Reshaping a minibinder against a bacterial nucleotidyltransferase domain protein

The surface covered by this binder joined the start of the target's first helix to the end of a later helix and the loop that follows it, with a second loop at the edge. It mixed hydrophobic side chains with exposed backbone and a few charges. The target was a bacterial nucleotidyltransferase domain protein, and the binder was a helical minibinder of 94 residues. All structures and effects on binding described here came from computer prediction, not from experiments.

Target sequence: MAEQISERLIEELKEVVTEFLRDYDVKVILFGSRARKDHHTGSDIDIGLIPYSVLDQSIITLLREKVEQLNIPYKVEIIDFSKTSKSFQKEALKEAVIWKD

Starting binder sequence: QHKVTLKEVKKELKKLLKLHKKVASLKKKYGIDNDLTNAFAKRSTEAVKEIKKNAKEGKDLKRTHRKALIWQNKFRFYIEVLKLDHAEQLKAQQ

Folding the sequences together gives this model.
Amino acid sequence: MAEQISERLIEELKEVVTEFLRDYDVKVILFGSRARKDHHTGSDIDIGLIPYSVLDQSIITLLREKVEQLNIPYKVEIIDFSKTSKSFQKEALKEAVIWKD
Amino acid sequence: QHKVTLKEVKKELKKLLKLHKKVASLKKKYGIDNDLTNAFAKRSTEAVKEIKKNAKEGKDLKRTHRKALIWQNKFRFYIEVLKLDHAEQLKAQQ
């Protein structure tokens, strides 16, 4: 029961994030331990935003607020890849699961 | 007016603390130990601690009020999760 609920909550997270960003020119990925499927109990959920064009910071703030309302028990990290190093991006993308392209 | 008073924050904090105790009590009473509810227990304790601190300091009252309402809803949801897990335990014992 709890595992099925957890999977459904993560799928809801994916739906909320991708729907919120549907009209923005941004790639959305799951990365980190949950994408690699080597996560531990309580591991963070790492979401990467890879903008193809300029994405207003206010949009990311509103997205974070929307996600905060969800019944997700794990910490959700929303990371703007336009503000990360190339080496970080390369590492994250090796194992990424694409949520929106 | 959309101004939030300290009195309003403390009112919602009181409701939140009752729900927090209820979740903790049910988890213990039912002996539930799984990834989902353990992660929720950890995050909720951190959130309640932050909300209490901000209410005491009188800081960010609008945001603190909003967080108290959000966490009340999360606690209500997880009370139902705990009841469902307990029902599964009872089925497994039969």

At the outset, the binder's second helix lay along the target's Pro73, Tyr74 and Lys75, and also reached Thr41 and the first helix. The binder's third helix ran from the target's Glu68, past Asn71 and Leu9, to Met1. Each mutant carried one or two changes to the binder and was compared with the baseline, meaning the best design up to that point.

Mutant 1. L36N with K74F was predicted to impair binding severely, and the starting design remained the baseline. The binder's Leu36, in its second helix, had nestled among the target's Ala2, Ile5, Ser6 and Pro73. Its Lys74, in the third helix, had hydrogen-bonded to the backbone of the target's Glu68 and Leu70. The mutant could not be placed reliably on the target. Asparagine brings a polar amide into a largely greasy site, and a phenylalanine side chain cannot donate hydrogen bonds, so either change could have been responsible.

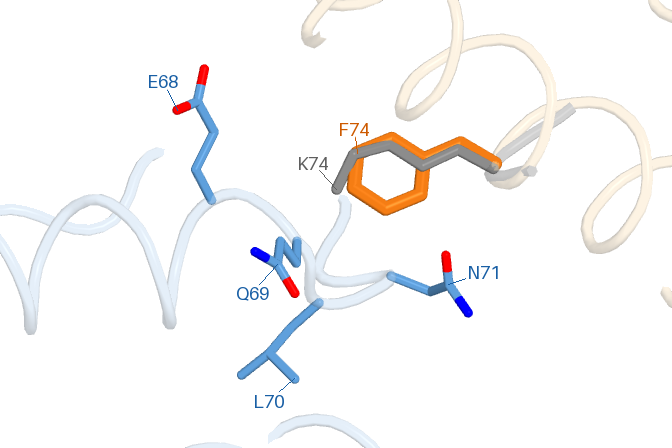
K74F near the target's Glu68, Leu70 and Asn71, with the mutant laid onto the earlier pose, the old side chain in gray, the new one in orange and target residues in blue. The close-ups each come from a single predicted structure, whose polar contacts are dashed; the description keeps to bonds found in a majority of the models.

Mutant 2. With F77Y and D85E, both in the third helix, predicted binding was stronger, and this became the baseline. Phe77 had rested against the target's Leu9 and Asn71. Tyrosine kept the Asn71 contact and, in place of Leu9, found a hydrogen bond to the target's Arg8. Glu85, like the aspartate before it, only grazed the target's Met1 and Ala2. Elsewhere, the binder's Arg66 gained contact with the target's Glu65, while its Val81 slipped away from Ile5. The new hydrogen bond is a tempting explanation, but the two changes were never separated.

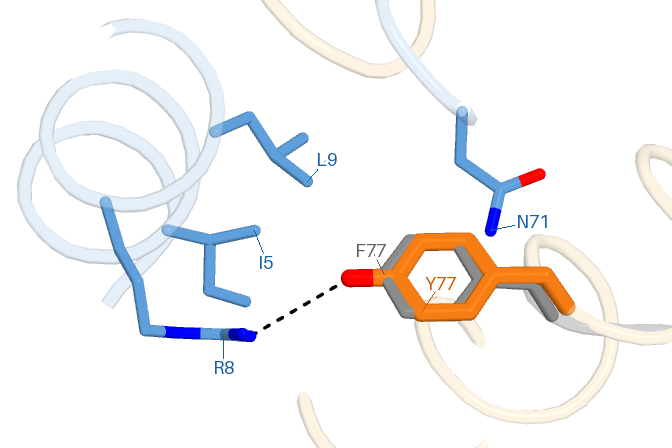
F77Y among the target's Ile5, Arg8, Leu9 and Asn71.

Mutant 3. L36M alone was predicted to improve binding and was carried forward. Methionine touched the same target residues as leucine had: Ala2, Ile5, Ser6 and Pro73. The differences appeared on the binder's third helix, where Tyr77 now met the target's Leu9, and Glu85 settled against Ala2 and hydrogen-bonded to its backbone. Methionine is hydrophobic like leucine, but unbranched and more flexible, which may have let the whole binder seat itself more closely.

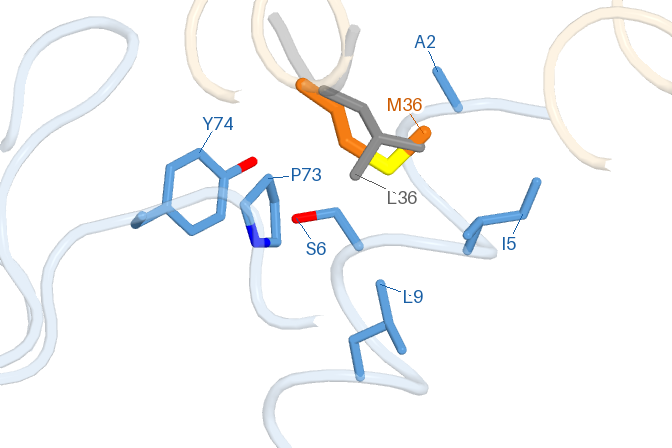
L36M beside the target's Ala2, Ile5, Ser6 and Pro73.

Mutant 4. The pair A39I and Y78F made a far poorer predicted binder and was discarded. Ala39, in the second helix, had sat against the target's Tyr74. The binder's Tyr78, in the third helix, had leaned on the target's Asn71 and hydrogen-bonded to its backbone. No dependable arrangement of the complex emerged afterward. Isoleucine may have been too bulky for a spot that held only a methyl group, and phenylalanine lacks the hydroxyl needed for that hydrogen bond.

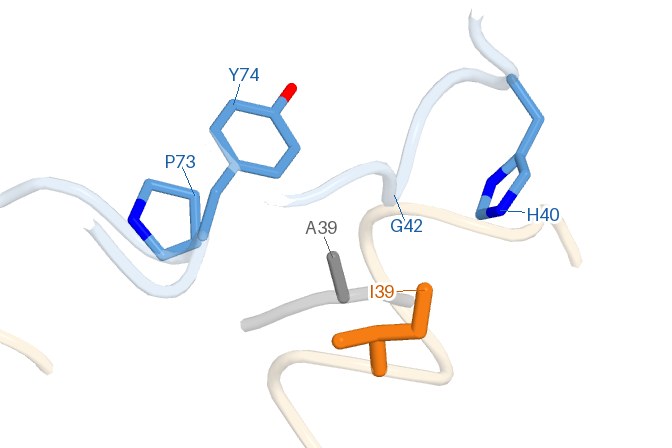
A39I next to the target's Gly42, Pro73 and Tyr74.

Mutant 5. Y77L together with E85L was predicted to weaken binding greatly, so the baseline stood. Tyr77 had contacted the target's Leu9 and Asn71 and hydrogen-bonded to Arg8, while Glu85 had covered the target's Met1 and Ala2 and bonded to the Ala2 backbone. The prediction left the mutant's position uncertain. Leucine side chains can make neither hydrogen bond, and at position 77 a flat ring was lost as well. Added hydrophobicity apparently did not make up for what the pair removed.

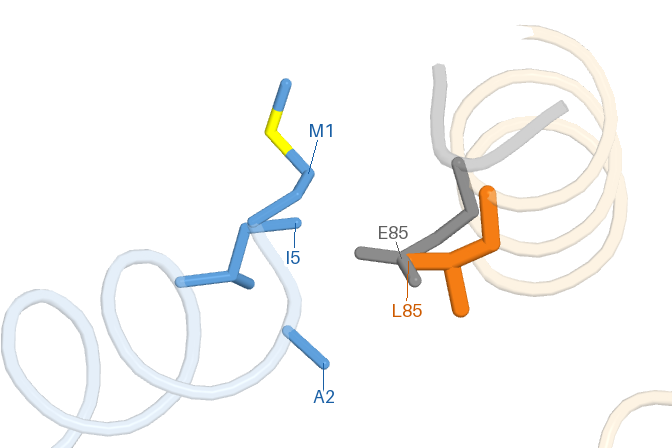
E85L by the target's Met1, Ala2 and Ile5.

Mutant 6. Carrying D35E and A39D, the binder was predicted to bind much more weakly, and neither change was kept. Asp35, near the start of the second helix, had touched and hydrogen-bonded to the target's Thr41, and Ala39 had faced the target's Tyr74. No trustworthy binding position was found. Glutamate keeps the charge but reaches one carbon farther, possibly overshooting the threonine. Aspartate at position 39 would press a charge against the target's loop, where shedding water could be costly.

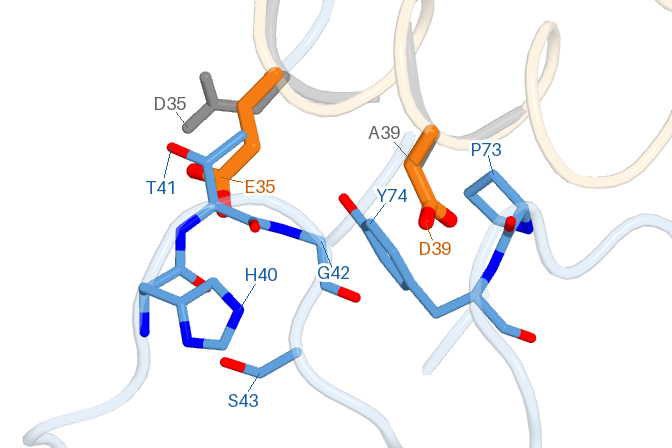
A39D and D35E near the target's Thr41, Gly42, Pro73 and Tyr74, with the mutant laid onto the earlier pose.

Mutant 7. Predicted binding was far weaker after D35N and E85R, and the baseline was unchanged. Both changes removed an acid from the binder, one bonded to the target's Thr41 and the other to the backbone of its Ala2. The model could not settle on a placement. Asparagine has aspartate's shape but is a weaker hydrogen-bond acceptor. Arginine is a donor with a positive charge, likely a poor match for the start of a helix, where exposed backbone NH groups generally favor acids.

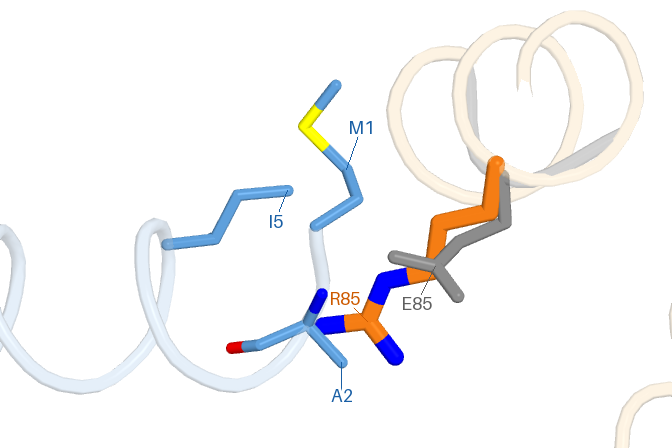
E85R near the target's Met1, Ala2 and Ile5, with the mutant laid onto the earlier pose.

Mutant 8. R43L with E50K, both in the second helix, was predicted to bind more tightly and took over as the baseline. Arg43 had lain against the target's Tyr74 and Lys75 and hydrogen-bonded to the Ile72 backbone. Leucine gave up that bond but spanned Pro73, Tyr74 and Lys75. A nonpolar side chain plausibly suited those rings and avoided putting a positive charge beside the lysine. Position 50 had no lasting contact with the target before or after, though an indirect contribution from E50K could not be excluded.

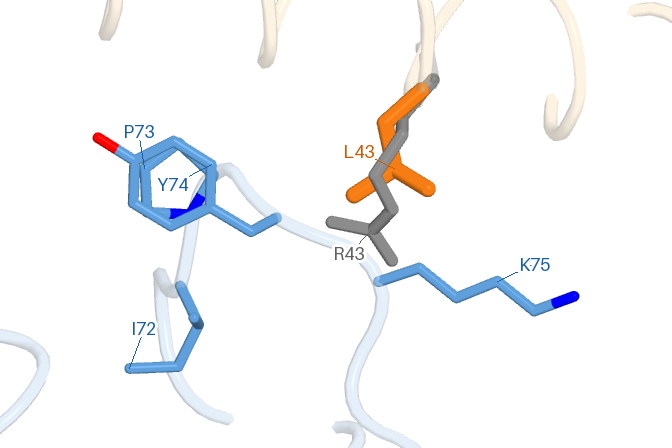
R43L alongside the target's Ile72, Pro73, Tyr74 and Lys75.

Mutant 9. Y77S by itself was predicted to impair binding sharply and was dropped. In this baseline, Tyr77 rested on the target's Leu9 and Asn71, and its hydrogen bond to Arg8 was no longer present. With serine, the modelled complex became unreliable. Serine retains a hydroxyl but has very little bulk or reach, which suggests that the ring was what this site needed.

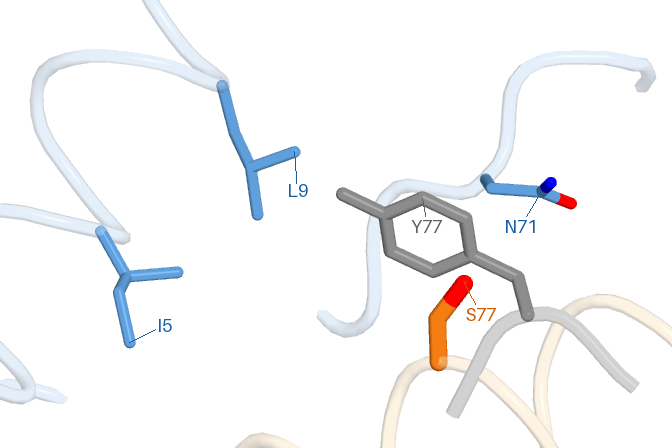
Y77S facing the target's Ile5, Leu9 and Asn71.

Mutant 10. D35S and F40W gave a much poorer predicted binder, which did not replace the baseline. Ser35 still touched the target's Thr41 but no longer hydrogen-bonded to it. Trp40, in the second helix, met the target's Pro73 as phenylalanine had. Nearby, the binder's Leu43 lost Pro73, and its Tyr78 lost both its contact and its hydrogen bond with the target's Asn71. The larger tryptophan ring may have wedged its neighbors away from the loop, although the missing bond at position 35 could also have mattered.

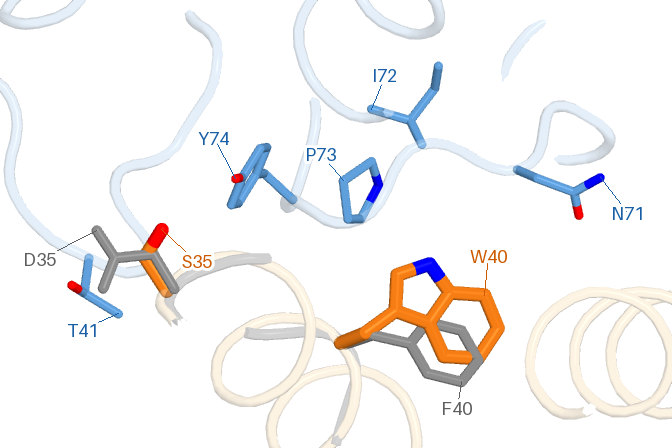
F40W and D35S with the target's Thr41, Asn71, Pro73 and Tyr74.

Mutant 11. The single change Y77N was predicted to weaken binding drastically, leaving the baseline in place. Tyrosine's contacts with the target's Leu9 and Asn71 gave way to a complex with no well-defined geometry. An amide might seem a natural partner for the target's asparagine, but it is short and offers little to a leucine. As with serine, the likely problem was the loss of a broad aromatic surface.

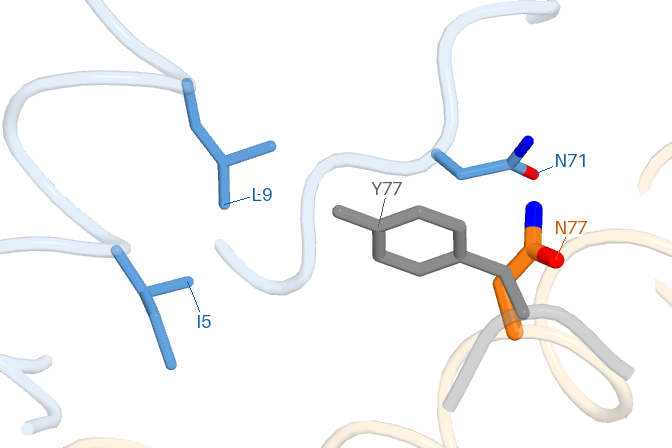
Y77N opposite the target's Ile5, Leu9 and Asn71.

Mutant 12. With M36F and L43Y, the binder was predicted to bind far more weakly, and both changes were set aside. Met36 had fitted between the target's first helix and Pro73, and Leu43 had covered the target's Pro73 through Lys75. The mutant could not be positioned with any certainty. Both sites had accepted nonaromatic hydrophobic side chains, and a rigid ring may have been too wide for one or both.

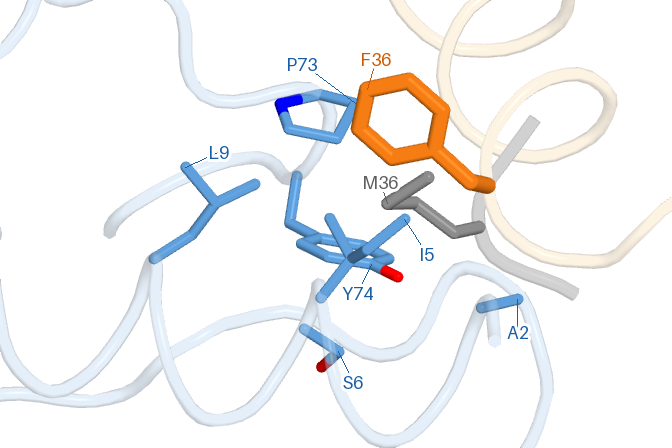
M36F amid the target's Ala2, Ile5, Ser6 and Pro73.

Mutant 13. A39D, this time paired with Y78N, was predicted to impair binding heavily and was not retained. Ala39 had contacted the target's Tyr74, while Tyr78 had touched Asn71 and Pro73 and bonded to the Asn71 backbone. No credible placement remained. Asparagine can form hydrogen bonds, but probably could not reach as far as tyrosine. Aspartate at position 39 again fell under suspicion, though it was never tested alone.

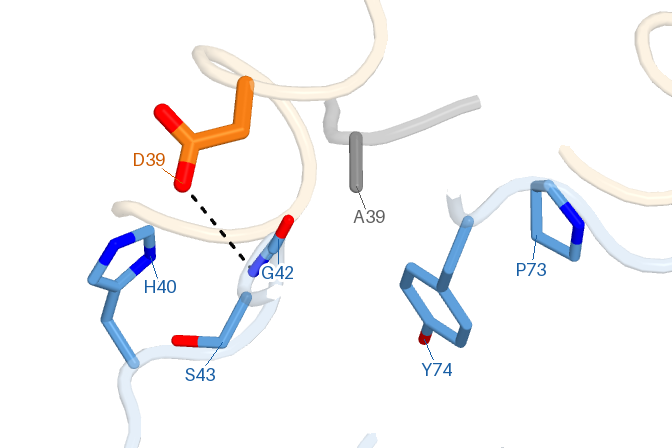
A39D close to the target's Gly42, Pro73 and Tyr74.

Mutant 14. R66K with V81L, both in the third helix, made predicted binding much weaker, and the baseline held. Arg66 had lain against the target's Glu65 and formed a salt bridge with Glu68, whereas Val81 had only brushed the target's Ile5. The prediction offered no firm position for the mutant. Lysine keeps the charge but lacks arginine's broad guanidinium group, and leucine takes more room than valine. Still, both changes were conservative, and the contacts did not explain so large an effect.

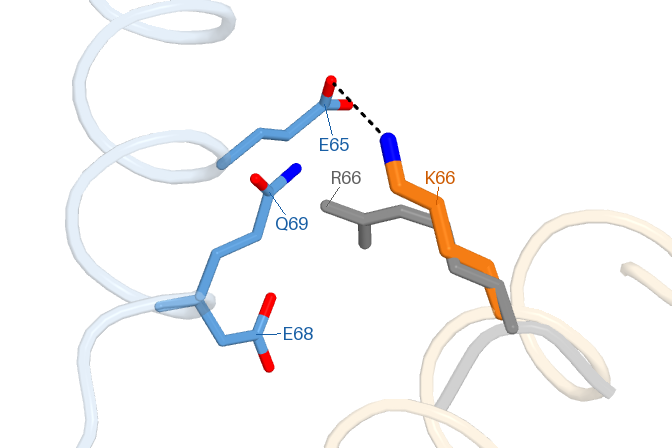
R66K near the target's Glu65, Glu68 and Gln69.

Mutant 15. The combination of F40L and E88N was a far poorer predicted binder and went no further. Phe40 had rested on the target's Pro73, and Glu88, late in the third helix, had touched the target's Met1. How the mutant would sit was unclear. Aromatic rings often stack well on proline, an interaction leucine cannot reproduce, while the shorter, uncharged asparagine may have lost touch with Met1. The effect could not be assigned to either one.

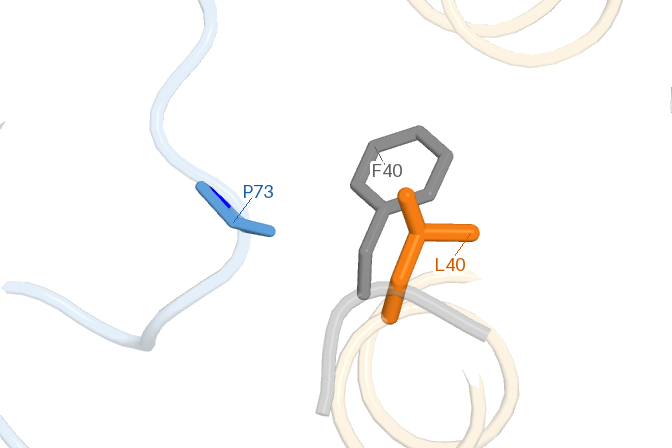
F40L beside the target's Pro73.

Mutant 16. Y78M alone was predicted to weaken binding greatly and was rejected. Tyr78 had contacted the target's Asn71 and Pro73 and hydrogen-bonded to the Asn71 backbone. Methionine made no consistent contact with the target, and the binder's Leu43 lost Pro73 too. Hydrophobic length evidently was not enough. Tyrosine probably suited this site because its ring lay against the loop while holding a hydroxyl at the backbone.

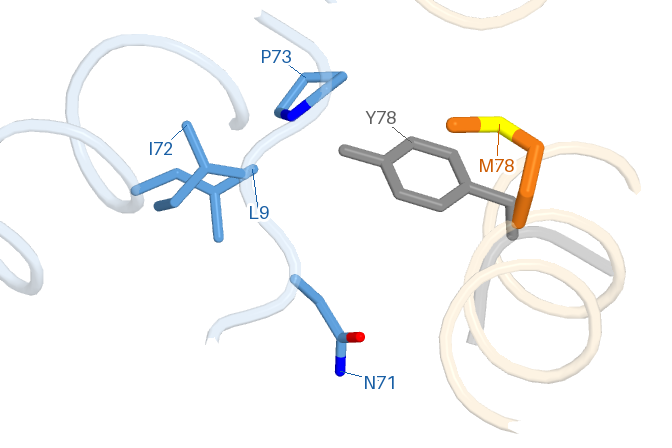
Y78M near the target's Leu9, Asn71, Ile72 and Pro73.

The best design overall was mutant 8, which had accumulated L36M, R43L, E50K, F77Y and D85E. It was predicted to bind much more tightly than the starting design, and its interface was modelled with confidence.

Final binder sequence: QHKVTLKEVKKELKKLLKLHKKVASLKKKYGIDNDMTNAFAKLSTEAVKKIKKNAKEGKDLKRTHRKALIWQNKFRYYIEVLKLEHAEQLKAQQ

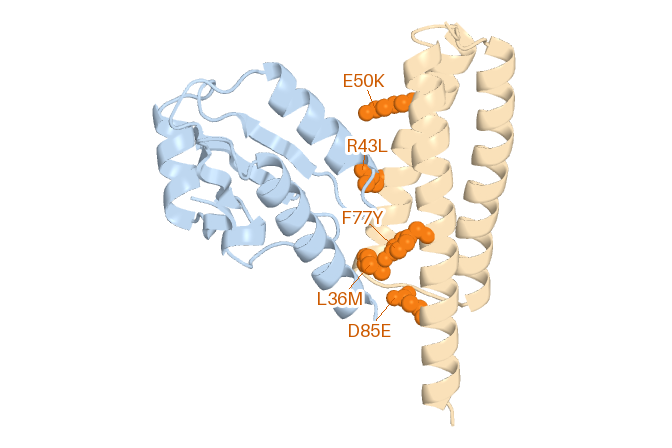
The whole final complex, with the target in pale blue, the binder in pale orange and the side chains that differ from the start as orange spheres.

So what did this target want? The predictions favored a close hydrophobic fit along its Pro73 to Lys75 loop and first helix, supplied by the binder's flexible Met36, small Ala39, aromatic Phe40 and nonpolar Leu43. On the binder's third helix, they favored an aromatic ring at position 77 against the target's Leu9 and Asn71, and tyrosine at 78 for the Asn71 backbone. Polar contacts framed this core: the binder's Asp35 met the target's Thr41, its Arg66 and Lys67 paired with Glu68, its Lys74 bonded to the backbone of Glu68 and Leu70, and its Glu85 and Glu88 met the start of the target's chain.

The clearest things to avoid, judging by single changes, were small polar residues at binder position 77 and methionine in place of Tyr78. More tentatively, because these changes came in pairs, the predictions disfavored larger rings at 36, 40 and 43, a polar residue at 36, bulk or charge at 39, and replacing the acids at 35 and 85 with the other side chains tried.